# Nanobody design against a mycobacterial DUF1801 protein

The nanobody covered a tyrosine-rich patch on a DUF1801 domain-containing protein from Mycobacteriaceae, formed by loops, exposed strand residues and the edge of a helix. All structures were computed, and each mutation's effect was inferred from predicted interfaces rather than measured.

Target: MGDVDHYIESLPSGDERAELVRVHRLICTRVDDVGQATSYGMPCYTYRGRPVAAVIVRKKHIAWYPYSGRVLSELADRLDGHPSSPGCLRFTVDTPLSAELVSQLLAIRMRQIEDAQNDLGSPT

Starting nanobody: EVQLQASGGGLVQAGGSLRLSCAASRSISSFNMTGWYRQAPGKQRELVASIAGDGETFYPDSVKGRFAISRDNAENTVYLQMNSLKPEDTAVYYCNTLDFDSGEFWGQGTQVTVSS

Predicted complex (target, then binder):
């Protein structure tokens, strides 16, 4: 049982836990060989040993941490009206992240991880 | 790229306070994640505080309520306020940041020694 699994189990039964379970399933089906770890005190998902996302329940929202400042800017106005700040996308049970948006967030970050590991082929 | 300078360590009596500083060579408003870690001799390095780009903070139970991480964008500096210090807090403290464009960077350590 990984760090994300423990975190989700620690949440009170209710709508936020159910939304976390829904997002968990979306991530696990979209990230090849998905792992779980703790990064900066947050349970996070990993791809090829690197953090790909953390999804954390906060006082008034649920936060998606993309571990890259470029993920959200690459999506720009395609964030479905969800509030964002540098390094954080916010959603709620009442305004959940769509499966398509989750796929896009993950695809961009996974591509960054792949590109970084293939850095000999990248321009300086 | 990003240079981090950690300072503010020293010798302090148990129950005392110290504030550590981590000065960055560029604007800290671009930082995705920043953390303070510590390592005592013979022990694994451990996170003692972190702050995310949205201002949310995390602390392990061993320091919760005693340590506070904060940012000052005008000074390009991240701080760790350490209160009610215990001999068990004796360690070398390191700051680390995950920059949006440049990746992960570590500062040099600063020694904190808490005498009983």
């Amino acid at each position: 049982m990984g760090d994300v699994d423990h975190y989700i189990e620690s949440l009170p039964s209710g709508d936020e836990r159910a939304e976390l379970v829904r997002v968990h399933r979306l991530i696990c089906t979209r990230v090849d060989d998905v792992g779980q770890a703790t990064s900066y005190g947050m349970p996070c998902y990993t791809y090829r040993g690197r953090p790909v996302a953390a999804v954390i329940v906060r006082k008034k929202h649920i936060a998606w941490y993309p571990y890259s400042g470029r993920v959200l800017s690459e999506l720009a106005d395609r964030l479905d009206g969800h509030p964002s700040s540098p390094g954080c996308l916010r959603f709620t049970v009442d305004t959940p992240l769509s499966a398509e948006l989750v796929s896009q967030l993950l695809a961009i970050r996974m591509r960054q991880i792949e590109d970084a590991q293939n850095d000999l082929g990248s321009p300086t | 790229e990003v240079q981090l300078q950690a300072s503010g360590g020293g010798l302090v009596q148990a129950g005392g306070s110290l504030r550590l500083s981590c000065a960055a060579s560029r604007s800290i408003s671009s930082f995705n994640m920043t953390g303070w870690y510590r390592q005592a001799p013979g022990k694994q390095r451990e996170l003692v505080a972190s702050i995310a780009g949205d201002g949310e903070t995390f602390y392990p139970d061993s320091v919760k309520g005693r340590f506070a991480i904060s940012r000052d964008n005008a000074e390009n500096t991240v701080y760790l306020q350490m209160n009610s210090l215990k001999p068990e807090d004796t360690a070398v403290y390191y700051c680390n940041t995950l920059d949006f464009d440049s990746g992960e960077f570590w500062g040099q350590g600063t020694q904190v020694t808490v005498s009983s």

Numbering is sequential along each chain, not by an antibody scheme. Each round mutated the best nanobody so far, called the reference, beginning with this sequence.

## Round 1: S50Y and N96I

With S50Y and N96I, predicted binding was far weaker. Ser50 in CDR2 had hydrogen-bonded to the backbone of target Tyr40, and Asn96 in CDR3 to the same residue. Bulky tyrosine and nonpolar isoleucine may have disrupted that fit, but no reliable pose emerged to show how.

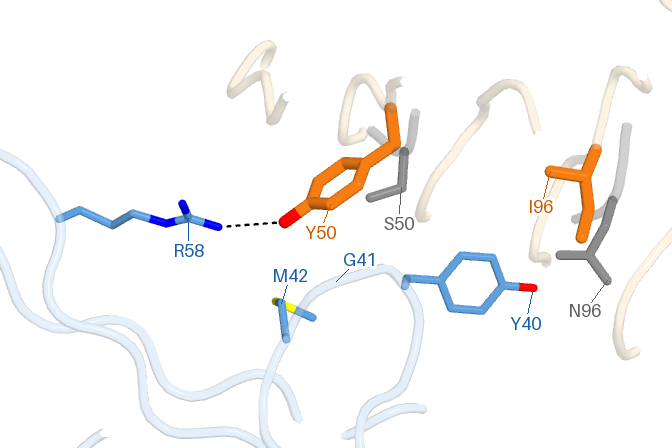
S50Y and N96I near target Tyr40, with old side chains gray, new ones orange and target residues blue. Throughout, dashed lines are the polar contacts of just the one model drawn; the description keeps to bonds found in a majority of the models.

## Round 2: G53S and E56K

The CDR2 pair G53S and E56K came out far behind in the prediction, leaving the pose uncertain. Gly53 had grazed target Pro86, and Glu56 had rested against target Arg58. Lysine could have repelled the arginine, while serine could have restricted the loop.

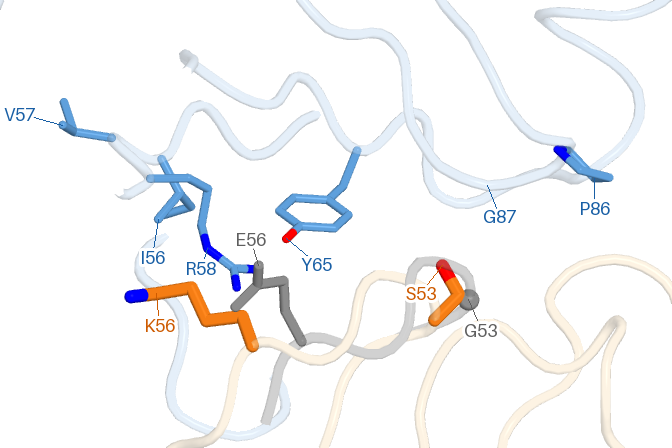
G53S and E56K near target Arg58 and Pro86.

## Round 3: D54L and F100T

D54L with F100T was predicted to impair binding severely, and no dependable pose was found. Asp54 in CDR2 had hydrogen-bonded to target Tyr65 and touched Cys88; leucine's side chain cannot form that bond. In CDR3, threonine offered less nonpolar surface than Phe100, which had lain against target Gly69.

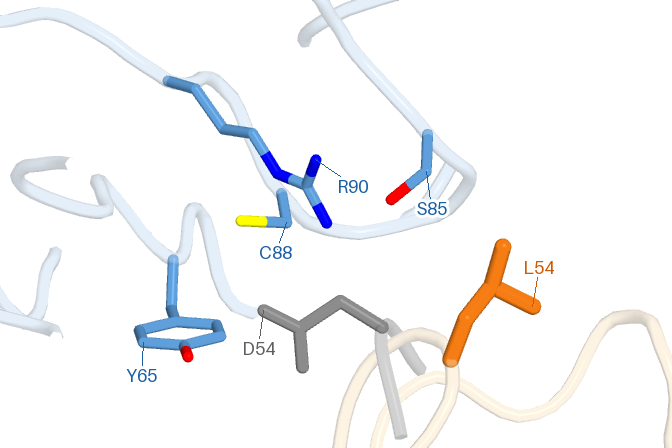
D54L overlaid on the reference pose, near target Tyr65 and Cys88.

## Round 4: G53S and D54W

G53S and D54W underperformed badly in silico. The model could not place this variant confidently. Tryptophan replaced the small acidic partner of target Tyr65, and may have crowded a loop that had also lost flexible Gly53.

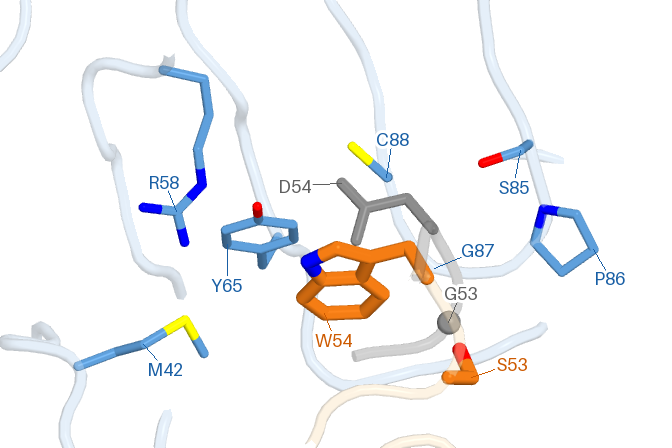
G53S and D54W near target Tyr65, Pro86 and Cys88.

## Round 5: E56Q and E104L

The predicted effect of E56Q and E104L was negative. Gln56 stayed against target Arg58 and added a hydrogen bond, though losing the negative charge may have outweighed this. CDR3 position 104 only brushed target Tyr40, both before and after.

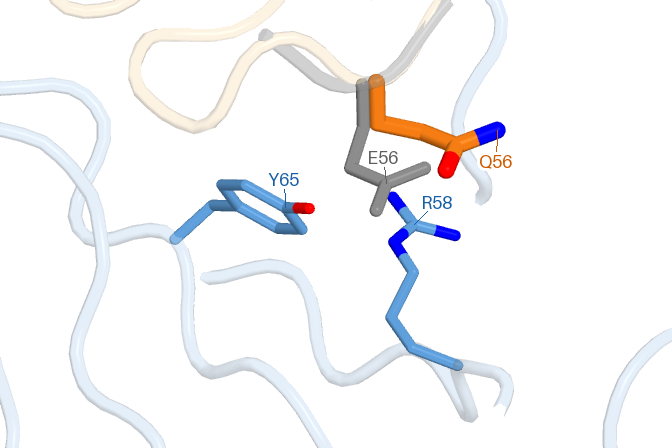
E56Q near target Arg58 and Tyr65.

## Round 6: E56K and T97G

Combining E56K with T97G made predicted binding much weaker, with no trustworthy pose. A second setback involving Lys56 was consistent with repulsion from target Arg58. However, glycine could also have loosened CDR3, even though Thr97 had scarcely reached target Tyr40.

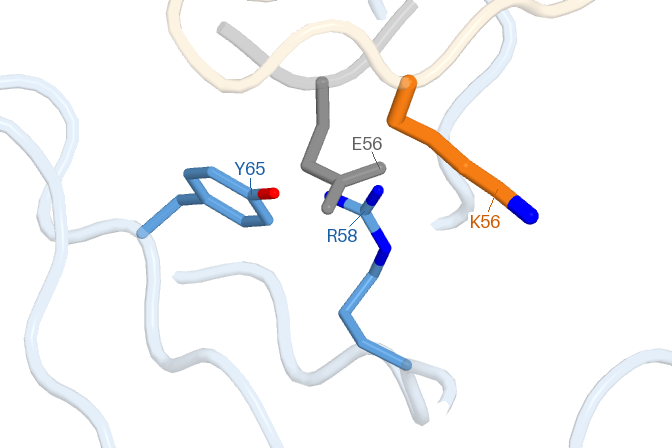
E56K near target Arg58 and Tyr65.

## Round 7: G53D and L98Y

G53D and L98Y had a strongly negative predicted effect and left the placement unresolved. Leu98 in CDR3 had nestled against target Tyr40 and Tyr67, where a larger, more polar ring may have fitted poorly. Aspartate also removed Gly53's flexibility beside target Pro86.

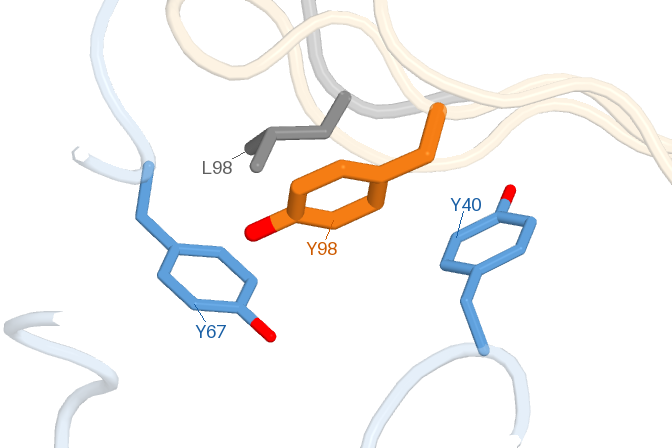
L98Y near target Tyr40 and Tyr67.

## Round 8: A52F and F100L

A52F and F100L came out ahead in the prediction and became the reference. In CDR2, Ala52 had touched only target Tyr65, whereas Phe52 also reached Tyr40 and Met42. Leu100 kept the contact with target Gly69, added Ser68 and Pro86, and formed a backbone-to-backbone hydrogen bond with Gly69. The new ring plausibly filled nonpolar space while the smaller leucine let CDR3 settle closer, but their contributions could not be separated.

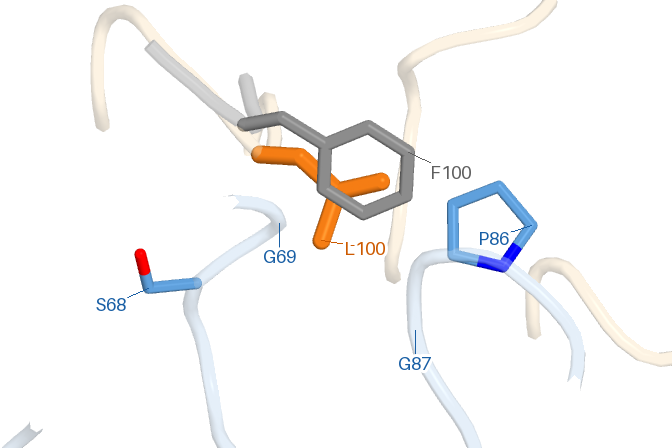
F100L near target Ser68, Gly69 and Pro86.

## Round 9: N32Y and S50V

N32Y and S50V left predicted binding about level, so the reference stayed. In CDR1, Asn32 had skimmed target Tyr67 and Gly87; Tyr32 hydrogen-bonded to their backbones and pressed against them and Ser68. Binder Glu104 also gained a hydrogen bond to target Tyr40.

These gains may have been offset by losses. Val50 still touched target Tyr40 but lacked serine's hydrogen bond, binder Asp54 disengaged from Tyr65, and Leu100 left Ser68.

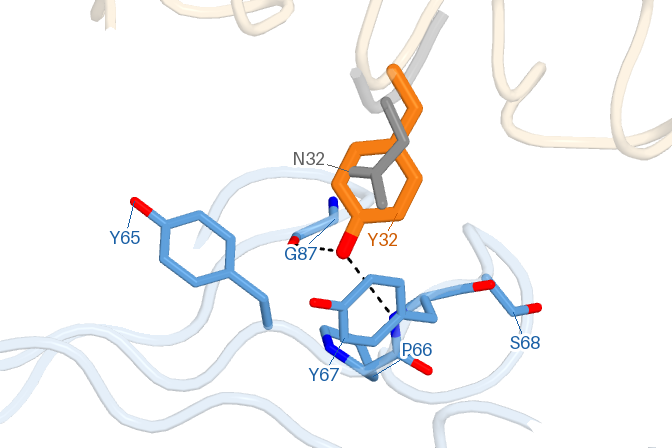
N32Y near target Tyr67, Ser68 and Gly87.

## Round 10: F31N and E56Y

Predicted binding was far weaker with F31N and E56Y. Tyr56 lay against target Arg58 but gave up the salt bridge Glu56 made in this reference. Binder Leu98 lost target Tyr67, while binder Asp101 gained a salt bridge with Arg70. CDR1 position 31 had no stable target contact in either form, so any effect there was probably indirect.

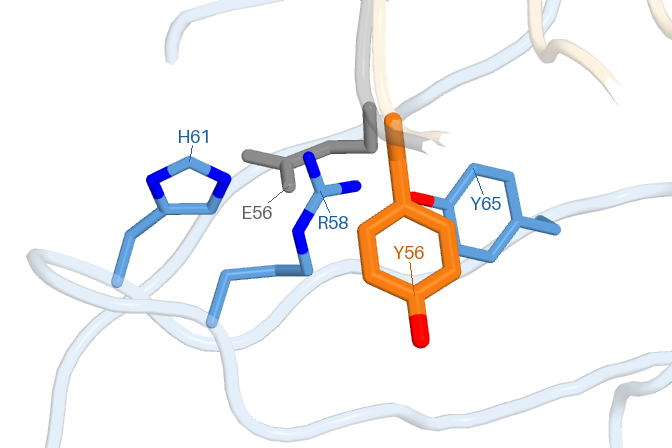
E56Y near target Arg58, His61 and Tyr65.

## Round 11: N32D and L98F

N32D with L98F underperformed in silico. Phe98 preserved leucine's packing on target Tyr40 and Tyr67 and its backbone hydrogen bond to Tyr40. Asp32 still grazed target Gly87, but no longer Tyr67. Such small differences did not explain the decline.

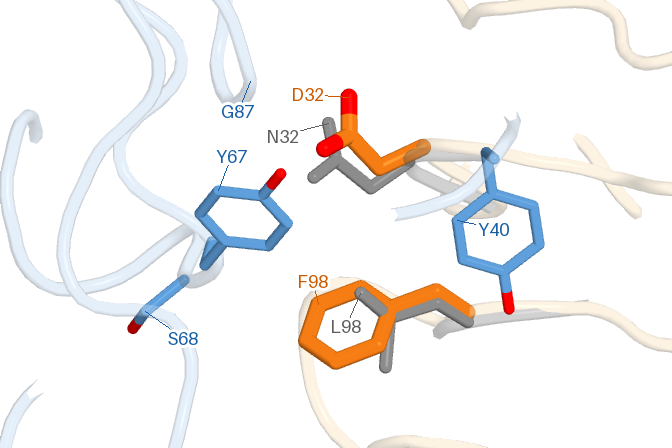
N32D and L98F near target Tyr40, Tyr67 and Gly87.

## Round 12: D54E and E56Y

D54E and E56Y were predicted to improve binding and were carried into a new reference. Glu54 kept the hydrogen bond and packing with target Tyr65 but lost Cys88. Tyr56 again lay against target Arg58 without a salt bridge, and binder Leu100 lost Ser68.

The contacts offered no clear reason for the gain. Tyrosine can stack against arginine, and the contrast with round 10 suggested that it needed the longer Glu54 nearby, an intact Phe31, or both.

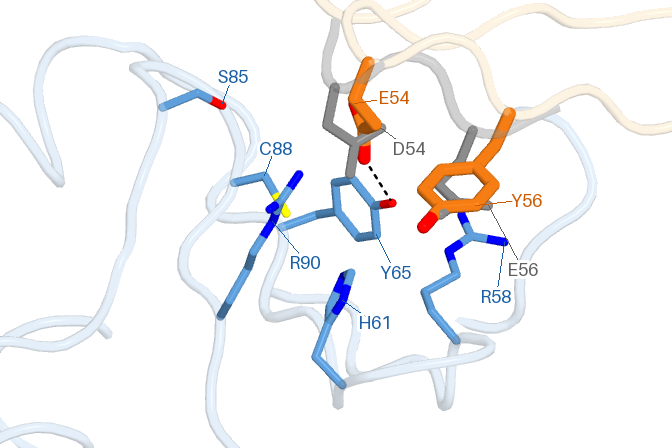
D54E and E56Y near target Arg58, Tyr65 and Cys88.

## Round 13: N32S and E54D

N32S and E54D fell far behind in the prediction. Asp54 retained the bond to target Tyr65, and Ser32 brushed Gly87 as asparagine had. Binder Phe52 and Leu100 even regained target Tyr40 and Ser68, respectively, so the contacts left the drop unexplained. As in round 10, Asp54 accompanied Tyr56, hinting at a poor pairing, though N32S could equally have been responsible.

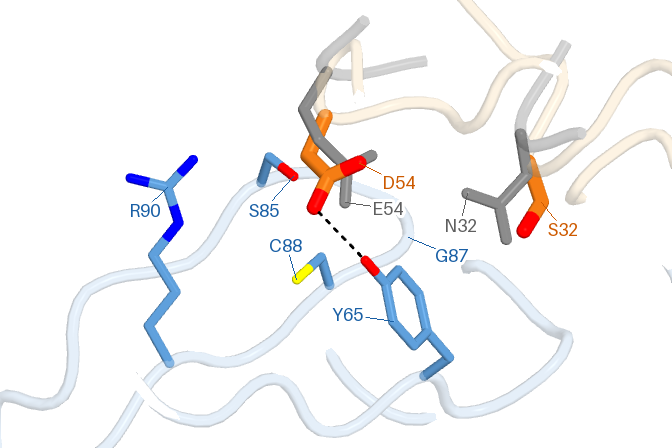
N32S and E54D near target Tyr65 and Gly87.

## Round 14: N32S and T97Y

N32S with T97Y was predicted to impair binding greatly. Ser32 lost the faint contact with target Gly87, and Tyr97 reached target Tyr40 no better than threonine had. Altered loop shapes may have mattered more than these marginal contacts.

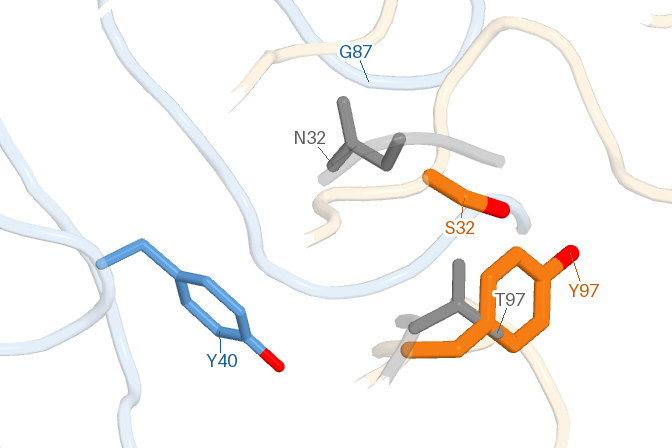
N32S and T97Y near target Tyr40 and Gly87.

## Round 15: L98V and L100E

For L98V and L100E, the predicted effect was strongly negative. Val98 still touched target Tyr40 and Tyr67 but lost the backbone hydrogen bond. Glu100 moved against target Arg70, abandoning Pro86 and Gly69, including the bond to Gly69. Binder Asn96 also lost its packing on Tyr40.

CDR3 thus appeared less well seated. That apparently outweighed gains in CDR2, where Phe52 reached target Tyr40, and Glu54 touched Cys88 and formed a salt bridge with Arg58.

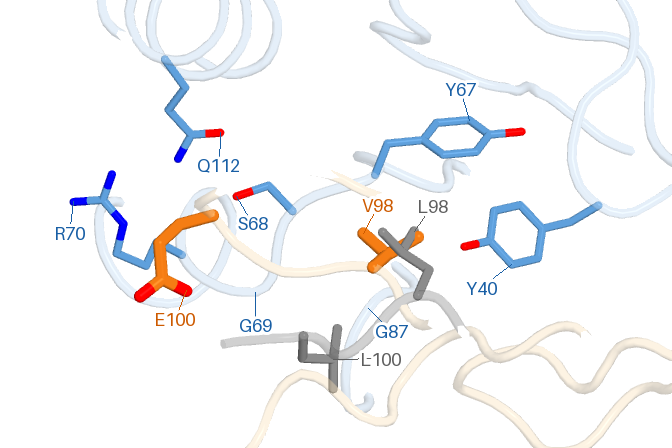
L98V and L100E near target Tyr40, Tyr67, Gly69 and Arg70.

## Round 16: N32D and M33F

N32D and M33F gave much weaker predicted binding. Met33 in CDR1 had spanned target Tyr40, Met42, Tyr65 and Tyr67; Phe33 lost Tyr67, and Asp32 lost its light touch on Gly87. Flexible methionine may have followed this surface better than a rigid ring, although N32D was not ruled out.

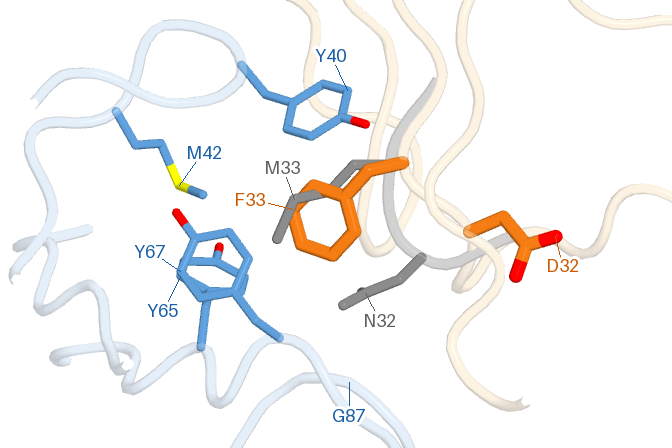
N32D and M33F near target Tyr40, Met42, Tyr65 and Tyr67.

## The resulting design

The best design came from round 12 and carried A52F, D54E, E56Y and F100L. It far outperformed the starting nanobody in silico, with a confidently predicted interface.

Final nanobody: EVQLQASGGGLVQAGGSLRLSCAASRSISSFNMTGWYRQAPGKQRELVASIFGEGYTFYPDSVKGRFAISRDNAENTVYLQMNSLKPEDTAVYYCNTLDLDSGEFWGQGTQVTVSS

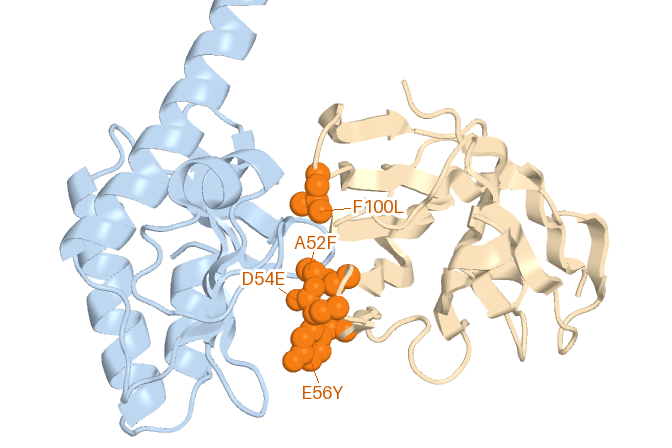
The final complex, with the target pale blue, the nanobody pale orange and side chains that differ from the start as orange spheres.

## What the predictions favor

The predictions favored nonpolar coverage of target Tyr40, Met42, Tyr65 and Tyr67, supplied by the binder's flexible Met33, aromatic Phe52 and aliphatic Leu98. Target Tyr40 was also held by hydrogen bonds from the small polar Ser50 and Asn96, a backbone bond involving Leu98, and packing from framework Leu47. Binder Phe58 covered neighboring target Gly41.

Around this core, the preferred arrangement had an acidic residue at binder position 54 bonding to target Tyr65, specifically glutamate when Tyr56 lay against target Arg58. Leucine at binder position 100 suited target Gly69 and Pro86, with a backbone bond to Gly69.

The predictions argued against replacing Gly53, lysine at position 56, large hydrophobic residues at 54, rings at 33 or 98, polar residues at 100, and serine or aspartate at 32. Because mutations always came in pairs, these cautions remained tentative for individual positions. Added hydrogen bonds or salt bridges did not ensure stronger predicted binding, especially when existing contacts were lost.